Designing a minibinder for 4-oxalocrotonate tautomerase

Target, bacterial 4-oxalocrotonate tautomerase: MGTIIPAPATVRKSWVIANVKVIEGVFTTEQKQDIIRKVTDAMVSIEGENMRPVTWVVVEEVKSGDWGIGGNPLSTEDVKKLAAGA

Starting binder, 94 residues: MKVELLEYYEEEVEIFLDNGDRYDIRIQAYKDKDGRLAYIDGEAYLVSSGGTIPISISLERIEELEDAKMTISDEEIKELMKAQLKIIVAILEQ

The site combines a target strand (Val16 to Ile23), a helix face (Gln31 to Glu47) and a hydrophobic patch around Trp67, Ile69, Leu74, Val79, Leu82 and Ala83. In the starting design, binder residues Ser56, Ser58, Glu60 and Ile62 form backbone hydrogen bonds with the target's Lys21, Asn19, Ile17 and Trp15, respectively. The binder's helix lies against the target's helix face, and its Ile53 and Pro54 cover the patch.

All structures and binding effects here are computed, not measured. Each trial mutates the baseline, the best binder so far, and is compared with it.

Trial 1. What do Thr52Pro, Arg61Phe and Ile62Gly do together? Thr52 grazes the target's Leu82 and Arg61 its Trp15, while Ile62 bonds to the backbone of target Trp15 and rests against Ile17 and Trp56. Result: The variant ranks better and becomes the baseline. Pro52 meets target Ile69, Phe61 meets target Val16, and Gly62 keeps the backbone bond. The new hydrophobic contacts may outweigh those lost at binder positions 60, 62, 63 and 65, though no single mutation can be credited.

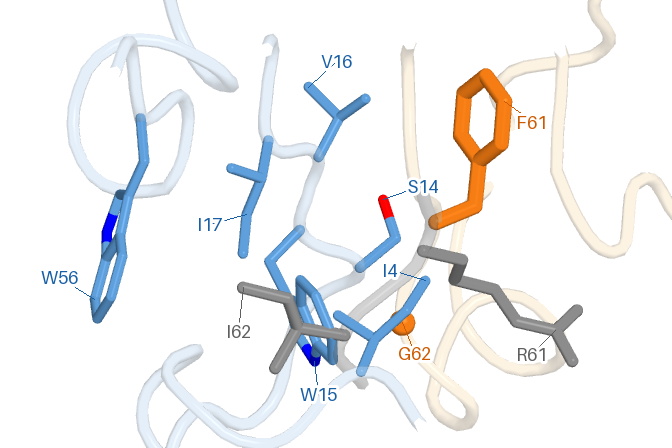
Ile62Gly and Arg61Phe near target Trp15, Val16, Ile17 and Trp56, with old side chains gray, new ones orange and target residues blue. Each close-up shows one of several predicted models, with close polar atoms joined by dashes; some don't hold up in repeat predictions, and the text doesn't count them.

Trial 2. Ile55 lightly touches the target's Lys21, Val22, Phe27 and Trp67, Ile57 sits against its Val20, and Gly62 bonds to its Trp15 backbone. How do Ile55Glu, Ile57Trp and Gly62Tyr fare? Result: They rank far worse, and no reliable binding arrangement emerges. A charge in mostly nonpolar surroundings and added bulk along the paired strand are both plausible causes.

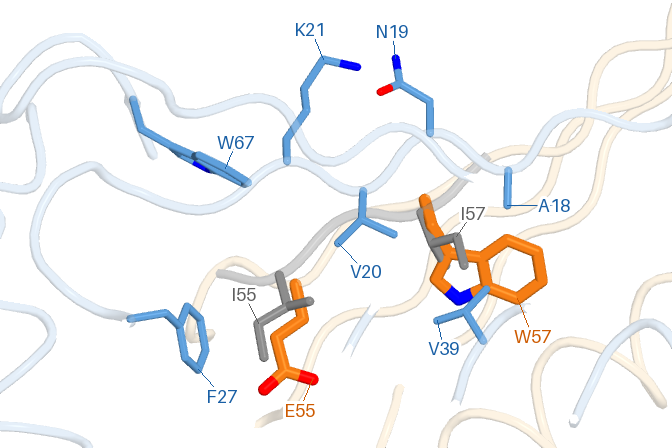
Ile57Trp and Ile55Glu near target Val20, Lys21, Phe27 and Trp67.

Trial 3. What follows from Pro54Phe, Gly62Met and Glu63Ile? Pro54 nestles among the target's Ile23, Trp67, Ile69 and Leu74, Gly62 has its backbone bond, and Glu63 has no stable partner. Result: The set is expected to hurt badly. The binder shifts, with Phe54 on target Val79, Met62 on Trp15 and Ile63 on Val11, and binder Ile53 loses its hold on the patch. The recess that holds proline's compact ring may be too small for phenylalanine, although the other mutations could contribute.

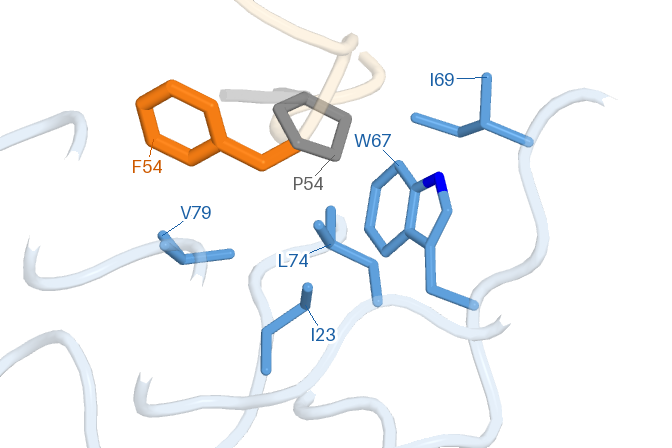
Pro54Phe near target Ile23, Trp67, Ile69, Leu74 and Val79.

Trial 4. Gly50 makes no lasting contact with the target. What is the effect of Gly50Lys? Result: The design ranks far worse, and the complex cannot be modelled with confidence. Contacts do not explain this, but glycine allows backbone angles that other residues resist, and the binder's fold may need them here.

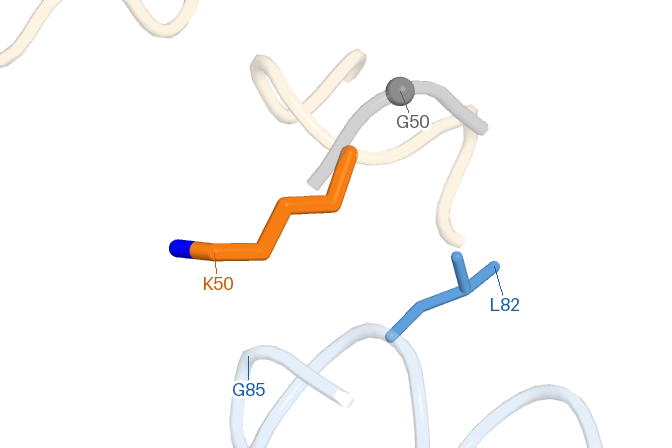
Gly50Lys near target Leu82 and Gly85.

Trial 5. Ala38 has no regular target partner, Leu46 brushes the target's Leu82 and Ala83, and Glu76 brushes its Ile46. Do Ala38Glu, Leu46Ala and Glu76Tyr help or hurt? Result: They are expected to hurt considerably. Tyr76 lies against target Ile46 and hydrogen-bonds to Glu47, while Glu38 and Ala46 have no stable partners. The binder shifts, and its Ile53 leaves target Val79 and Leu82. The new contacts apparently cannot make up for disturbance elsewhere.

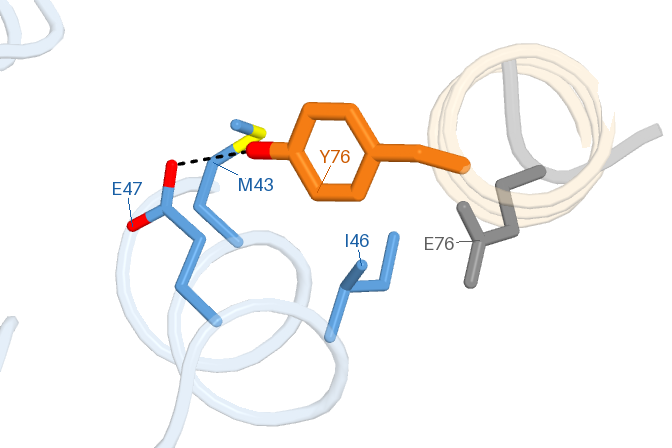
Glu76Tyr near target Met43, Ile46 and Glu47, with the designs superimposed.

Trial 6. How does Ile55Ser compare with the baseline, where Ile55 only skims the target's Lys21, Val22, Phe27 and Trp67? Result: It ranks far worse, leaving the binder's placement uncertain. Isoleucine favors strands and excludes water, so it may support the pairing more than its light contacts suggest. That would also fit the result with glutamate here in trial 2.

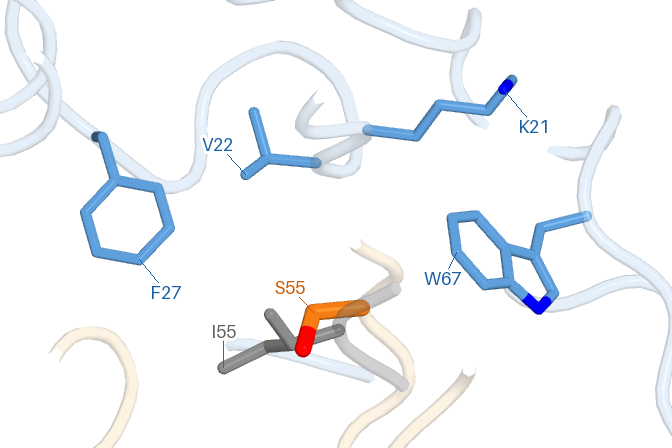
Ile55Ser near target Lys21, Val22, Phe27 and Trp67.

Trial 7. What happens with Glu60Ala, Phe61Val, Met70Asn and Leu80His? Glu60 bonds to the target's Ile17 backbone, Phe61 touches its Val16, Met70 its Glu47, and Leu80 its Ala42, Met43 and Ile46. Result: The combination ranks far worse and yields no dependable complex. Three hydrophobic side chains become smaller or more polar at once, which probably undermines packing, though their effects cannot be separated.

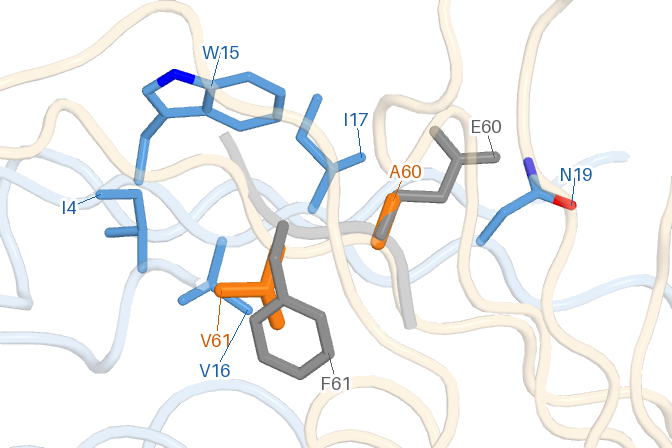
Glu60Ala and Phe61Val near target Trp15, Val16 and Ile17.

Trial 8. Ile53 covers the target's Val79, Leu82 and Ala83, Ser58 bonds to its Asn19 backbone, Glu64 touches its Lys13, and Ala's future position, Ile87, touches its Lys38. What do Ile53Met, Ser58Thr, Glu64Ala and Ile87Ala do? Result: Together they are expected to help, and they carry forward into the baseline. Met53, Thr58 and Ala87 keep the same partners, while Ala64 meets target Ser14. Binder Ile57, Gln84 and Leu92 gain contact with target Val39, Ala42 and Val26, respectively. Threonine's preference for strands and a smaller residue at 87 may let the surfaces settle closer, but neither is tested alone.

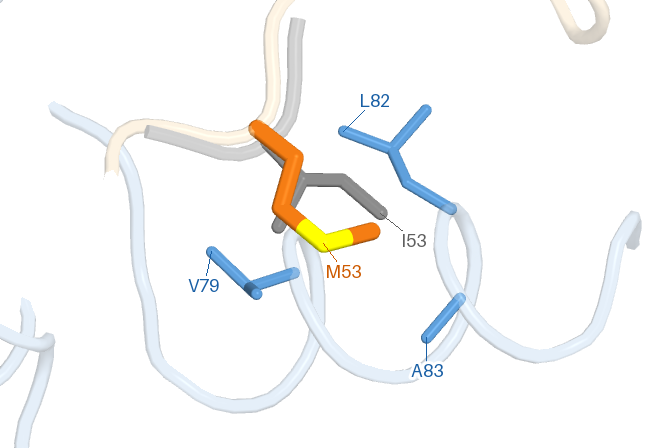
Ile53Met near target Val79, Leu82 and Ala83.

Trial 9. Met70 rests against the target's Glu47. Where does Met70Glu rank? Result: It ranks worse. Glu70 finds no stable partner, and binder Gln84 loses contact with target Ala42. A likely reason is that a flexible nonpolar side chain gives way to a negative charge beside another negative charge.

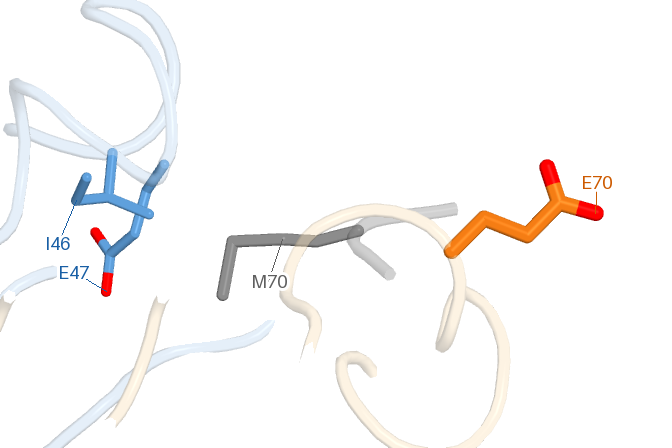
Met70Glu near target Ile46 and Glu47.

Trial 10. Lys86, in the binder's helix, has no persistent target contact. What does Lys86Arg do? Result: Although it preserves the charge, it is expected to hurt greatly, and no credible bound structure is found. The interface contacts offer no explanation.

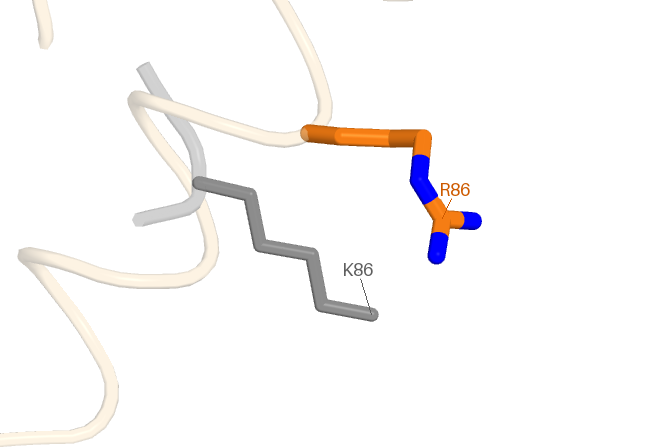
Lys86Arg with the designs superimposed and no target residue close enough to draw.

Trial 11. What about Leu85Arg, at a neighboring helix position that also lacks a stable target contact? Result: This ranks far worse, with the binding arrangement unresolved. Leucine may help hold the helix against the rest of the binder, a role poorly suited to a charged side chain, but the target contacts cannot confirm this.

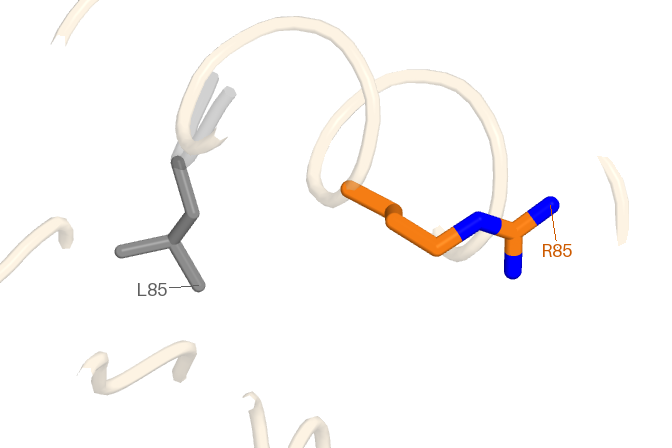
Leu85Arg with the designs superimposed and no target residue near enough to show.

Trial 12. Leu59 sits against the target's Ala18 and Met43. Is Leu59Tyr expected to help or hurt? Result: It is expected to hurt substantially, even though Tyr59 touches the same residues. The list of partners therefore does not explain the drop. A rigid aromatic ring may fit less well than leucine between the target's strand and helix.

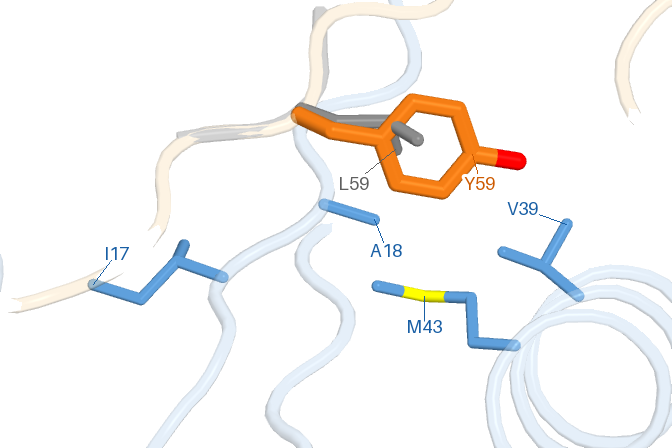
Leu59Tyr near target Ile17, Ala18, Val39 and Met43.

Trial 13. Asp67, in a binder loop, makes only glancing contact with the target's Lys13. How does Asp67Ala fare? Result: It ranks far worse, and Ala67 has no lasting target contact. So faint a contact hardly accounts for the size of the loss. Aspartate may offer a favorable charge near the lysine or help shape its own loop.

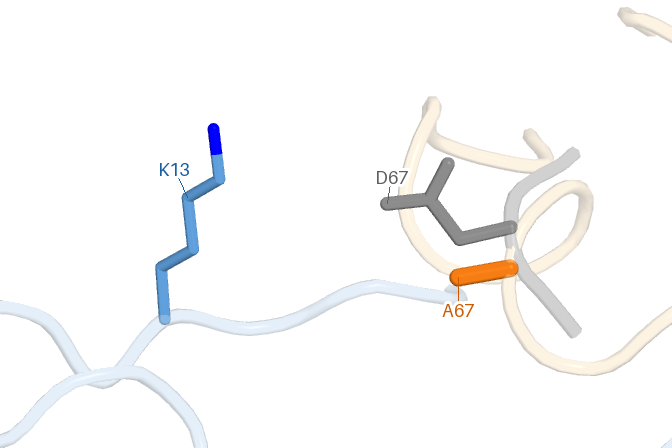
Asp67Ala near target Lys13.

Trial 14. What do Thr58Ile, Leu59Phe, Leu80Tyr and Ile91Ser do together? Thr58 bonds to the target's Asn19 backbone, Leu59 touches its Ala18 and Met43, and Leu80 its Ala42, Met43 and Ile46. Ile91 lies among target Phe27, Gln31, Asp34, Ile35 and Lys38, with a backbone hydrogen bond to Gln31. Result: The variant ranks far worse, and the binder shifts. Ile58 and Phe59 keep their partners, but Tyr80 moves to target Ile4 and Ile5, and Ser91 to target Ala42. The helix has evidently left its seat, perhaps because its hydrophobic anchors change in size and polarity. An aromatic ring at 59 may add to the cost, as in trial 12.

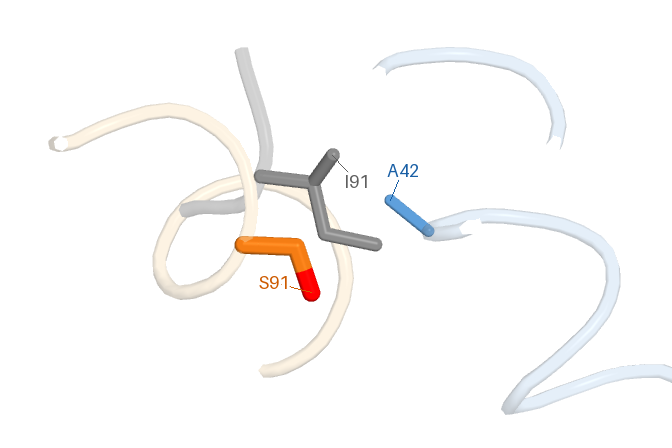
Ile91Ser near target Ala42, with the designs superimposed.

Trial 15. Gly50 has no stable partner, Ser56 and Glu60 bond to the target's backbone at Lys21 and Ile17, and Met70 touches its Glu47. What comes of Gly50Asn, Ser56Phe, Glu60Asn and Met70Leu? Result: They are expected to hurt severely, and no trustworthy complex forms in the prediction. Replacing Gly50 could be enough, given trial 4, and phenylalanine at 56 might also crowd the paired strands.

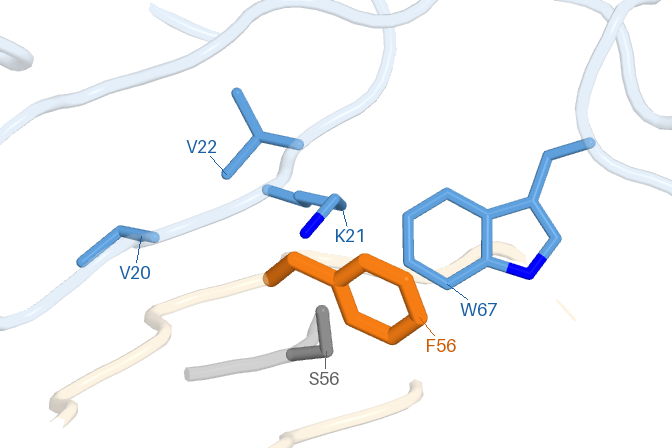
Ser56Phe near target Val20, Lys21, Val22 and Trp67, with the designs superimposed.

Trial 16. Ile57 contacts the target's Ala18, Val20 and Val39. What is the effect of Ile57Leu, a swap between isomers? Result: It ranks far worse. Leu57 retains only target Ala18, while binder Met53, Ala87 and Ile88 lose target Ala83, Lys38 and Val20, respectively. Shape seems to matter here: isoleucine branches next to the backbone, which suits a strand and may fill this space in a way that leucine cannot.

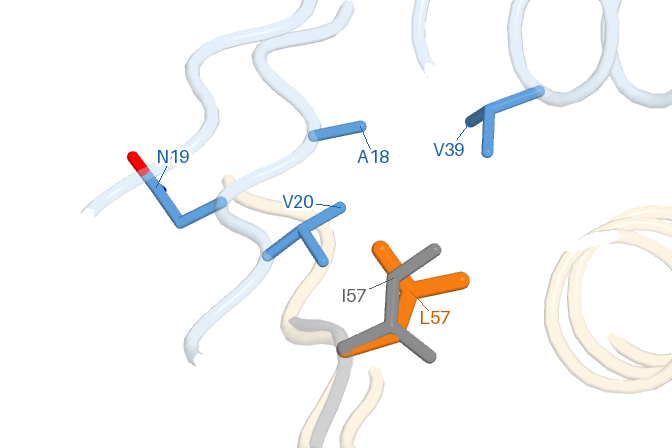
Ile57Leu near target Ala18, Val20 and Val39.

Trial 17. Leu65, in a binder loop, has no consistent target contact. What is the effect of Leu65Ile? Result: It ranks better and joins the baseline. Ile65 just grazes target Lys13, and binder Glu76 gains contact with target Ile46. Meanwhile binder Met53, Ile88 and Leu92 lose target Val79, Phe27 and Val26, respectively. These mixed changes do not explain the gain, which may come from the loop's conformation.

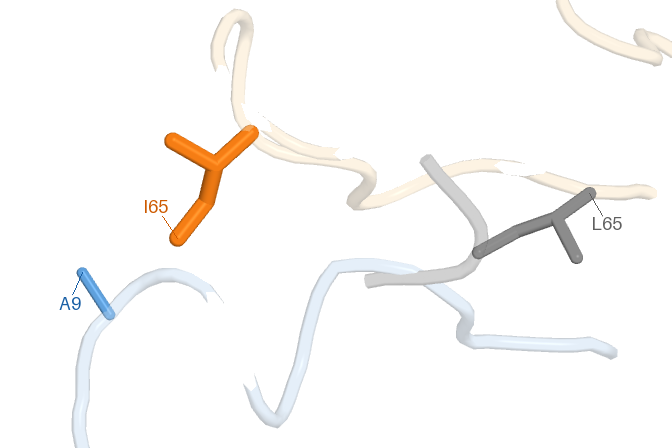
Leu65Ile near target Ala9, with the designs superimposed.

Trial 18. How do Glu63Val, Ala68Pro, Met70Glu and Gln84His fare? Glu63 brushes the target's Lys13 and Trp15, Ala68 touches its Lys13, and Met70 now touches its Ser14. Gln84 lies against target Val39 and Ala42 and hydrogen-bonds to the Val39 backbone. Result: They rank far worse. The binder shifts, with Val63 reaching target Ile5 and Val11, Pro68 skimming Ala9, and Glu70 unpartnered. His84 moves to target Ile46 and Glu47, hydrogen-bonding to the latter, and binder Ile57 loses target Val39. Giving up the contacts around Val39 may be costly, and Met70Glu is already unfavorable alone in trial 9.

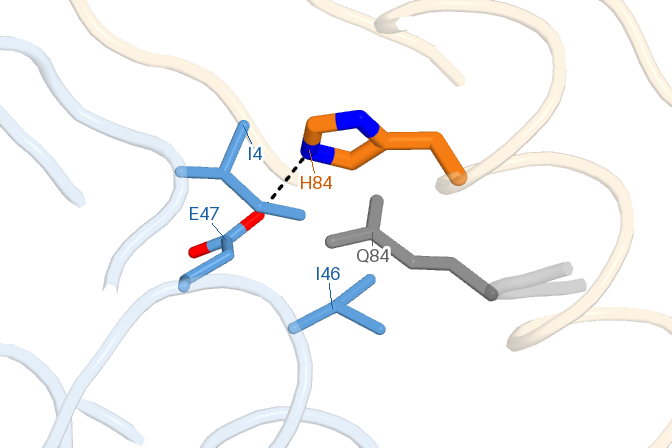
Gln84His near target Ile4, Ile46 and Glu47, with the designs superimposed.

Trial 19. Pro54 sits among the target's Ile23, Trp67, Leu74 and Val79, and Leu92 against its Phe27 and Ala83. Ser56 bonds to the target's Lys21 backbone and touches its Trp67, while Glu60 bonds to its Ile17 backbone. What do Pro54Arg, Ser56Trp, Glu60Leu and Leu92Met do? Result: They are expected to hurt a great deal, leaving no reliable placement for the binder. Large side chains at 54 and 56 may not fit beside target Trp67, consistent with trials 3 and 15, though neither position is tested alone.

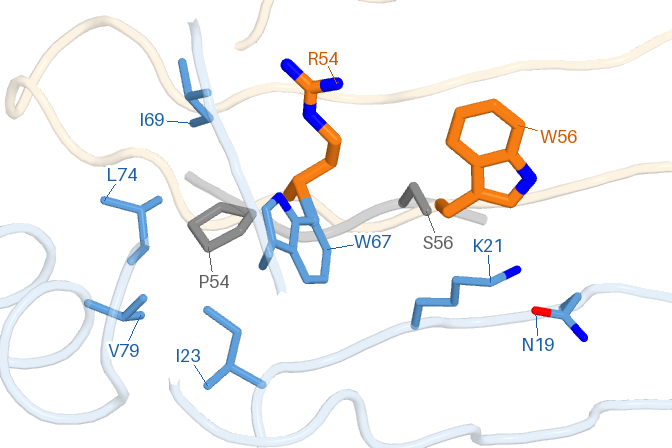
Pro54Arg and Ser56Trp near target Lys21, Ile23, Trp67 and Leu74, with the designs superimposed.

The best design overall is the baseline from trial 17, carrying Thr52Pro, Ile53Met, Ser58Thr, Arg61Phe, Ile62Gly, Glu64Ala, Leu65Ile and Ile87Ala. It ranks far better than the starting binder, and its interface is predicted with confidence.

Final binder: MKVELLEYYEEEVEIFLDNGDRYDIRIQAYKDKDGRLAYIDGEAYLVSSGGPMPISITLEFGEAIEDAKMTISDEEIKELMKAQLKAIVAILEQ

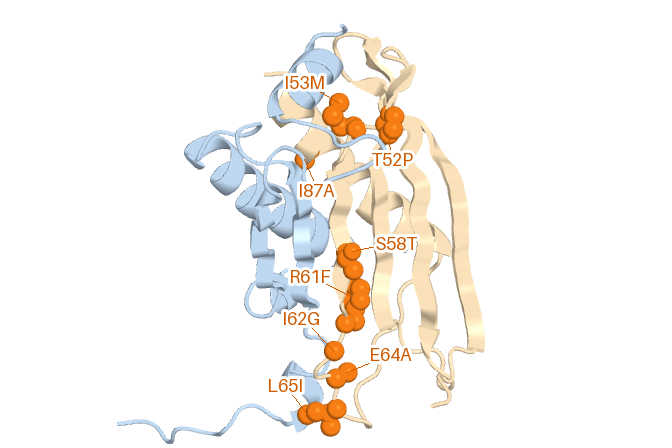
The whole final complex, with the target pale blue, the binder pale orange and side chains that differ from the start as orange spheres.

What does this target want from a binder? The predictions favor a strand whose backbone pairs with target Lys21, Asn19 and Ile17 through binder positions 56, 58 and 60. Along it, they favor isoleucine at 55, isoleucine at 57 against target Val20 and Val39, and leucine at 59 against target Val16 and Ala18. Phe61 follows, reaching target Val16 and Met43. On the target's hydrophobic patch, the favored design places compact prolines at 52 and 54, with methionine between them.

The predictions also favor a largely nonpolar helix face: Leu80 against target Ala42, Met43 and Ile46, a small Ala87 against Lys38, Ile88 against Val20, Ile35 and Val39, and Ile91 and Leu92 around Phe27. Binder Gln84 adds a hydrogen bond to the target's Val39 backbone.

Single mutations argue against serine at 55, leucine at 57, tyrosine at 59 and glutamate at 70. Bulky residues at 54 and 56 and polar ones at 80 and 91 also look unfavorable, though that evidence comes only from combined mutations. The predictions further favor keeping the binder's Gly50, Asp67, Leu85 and Lys86, and using isoleucine at 65, even though these residues make little or no contact with the target.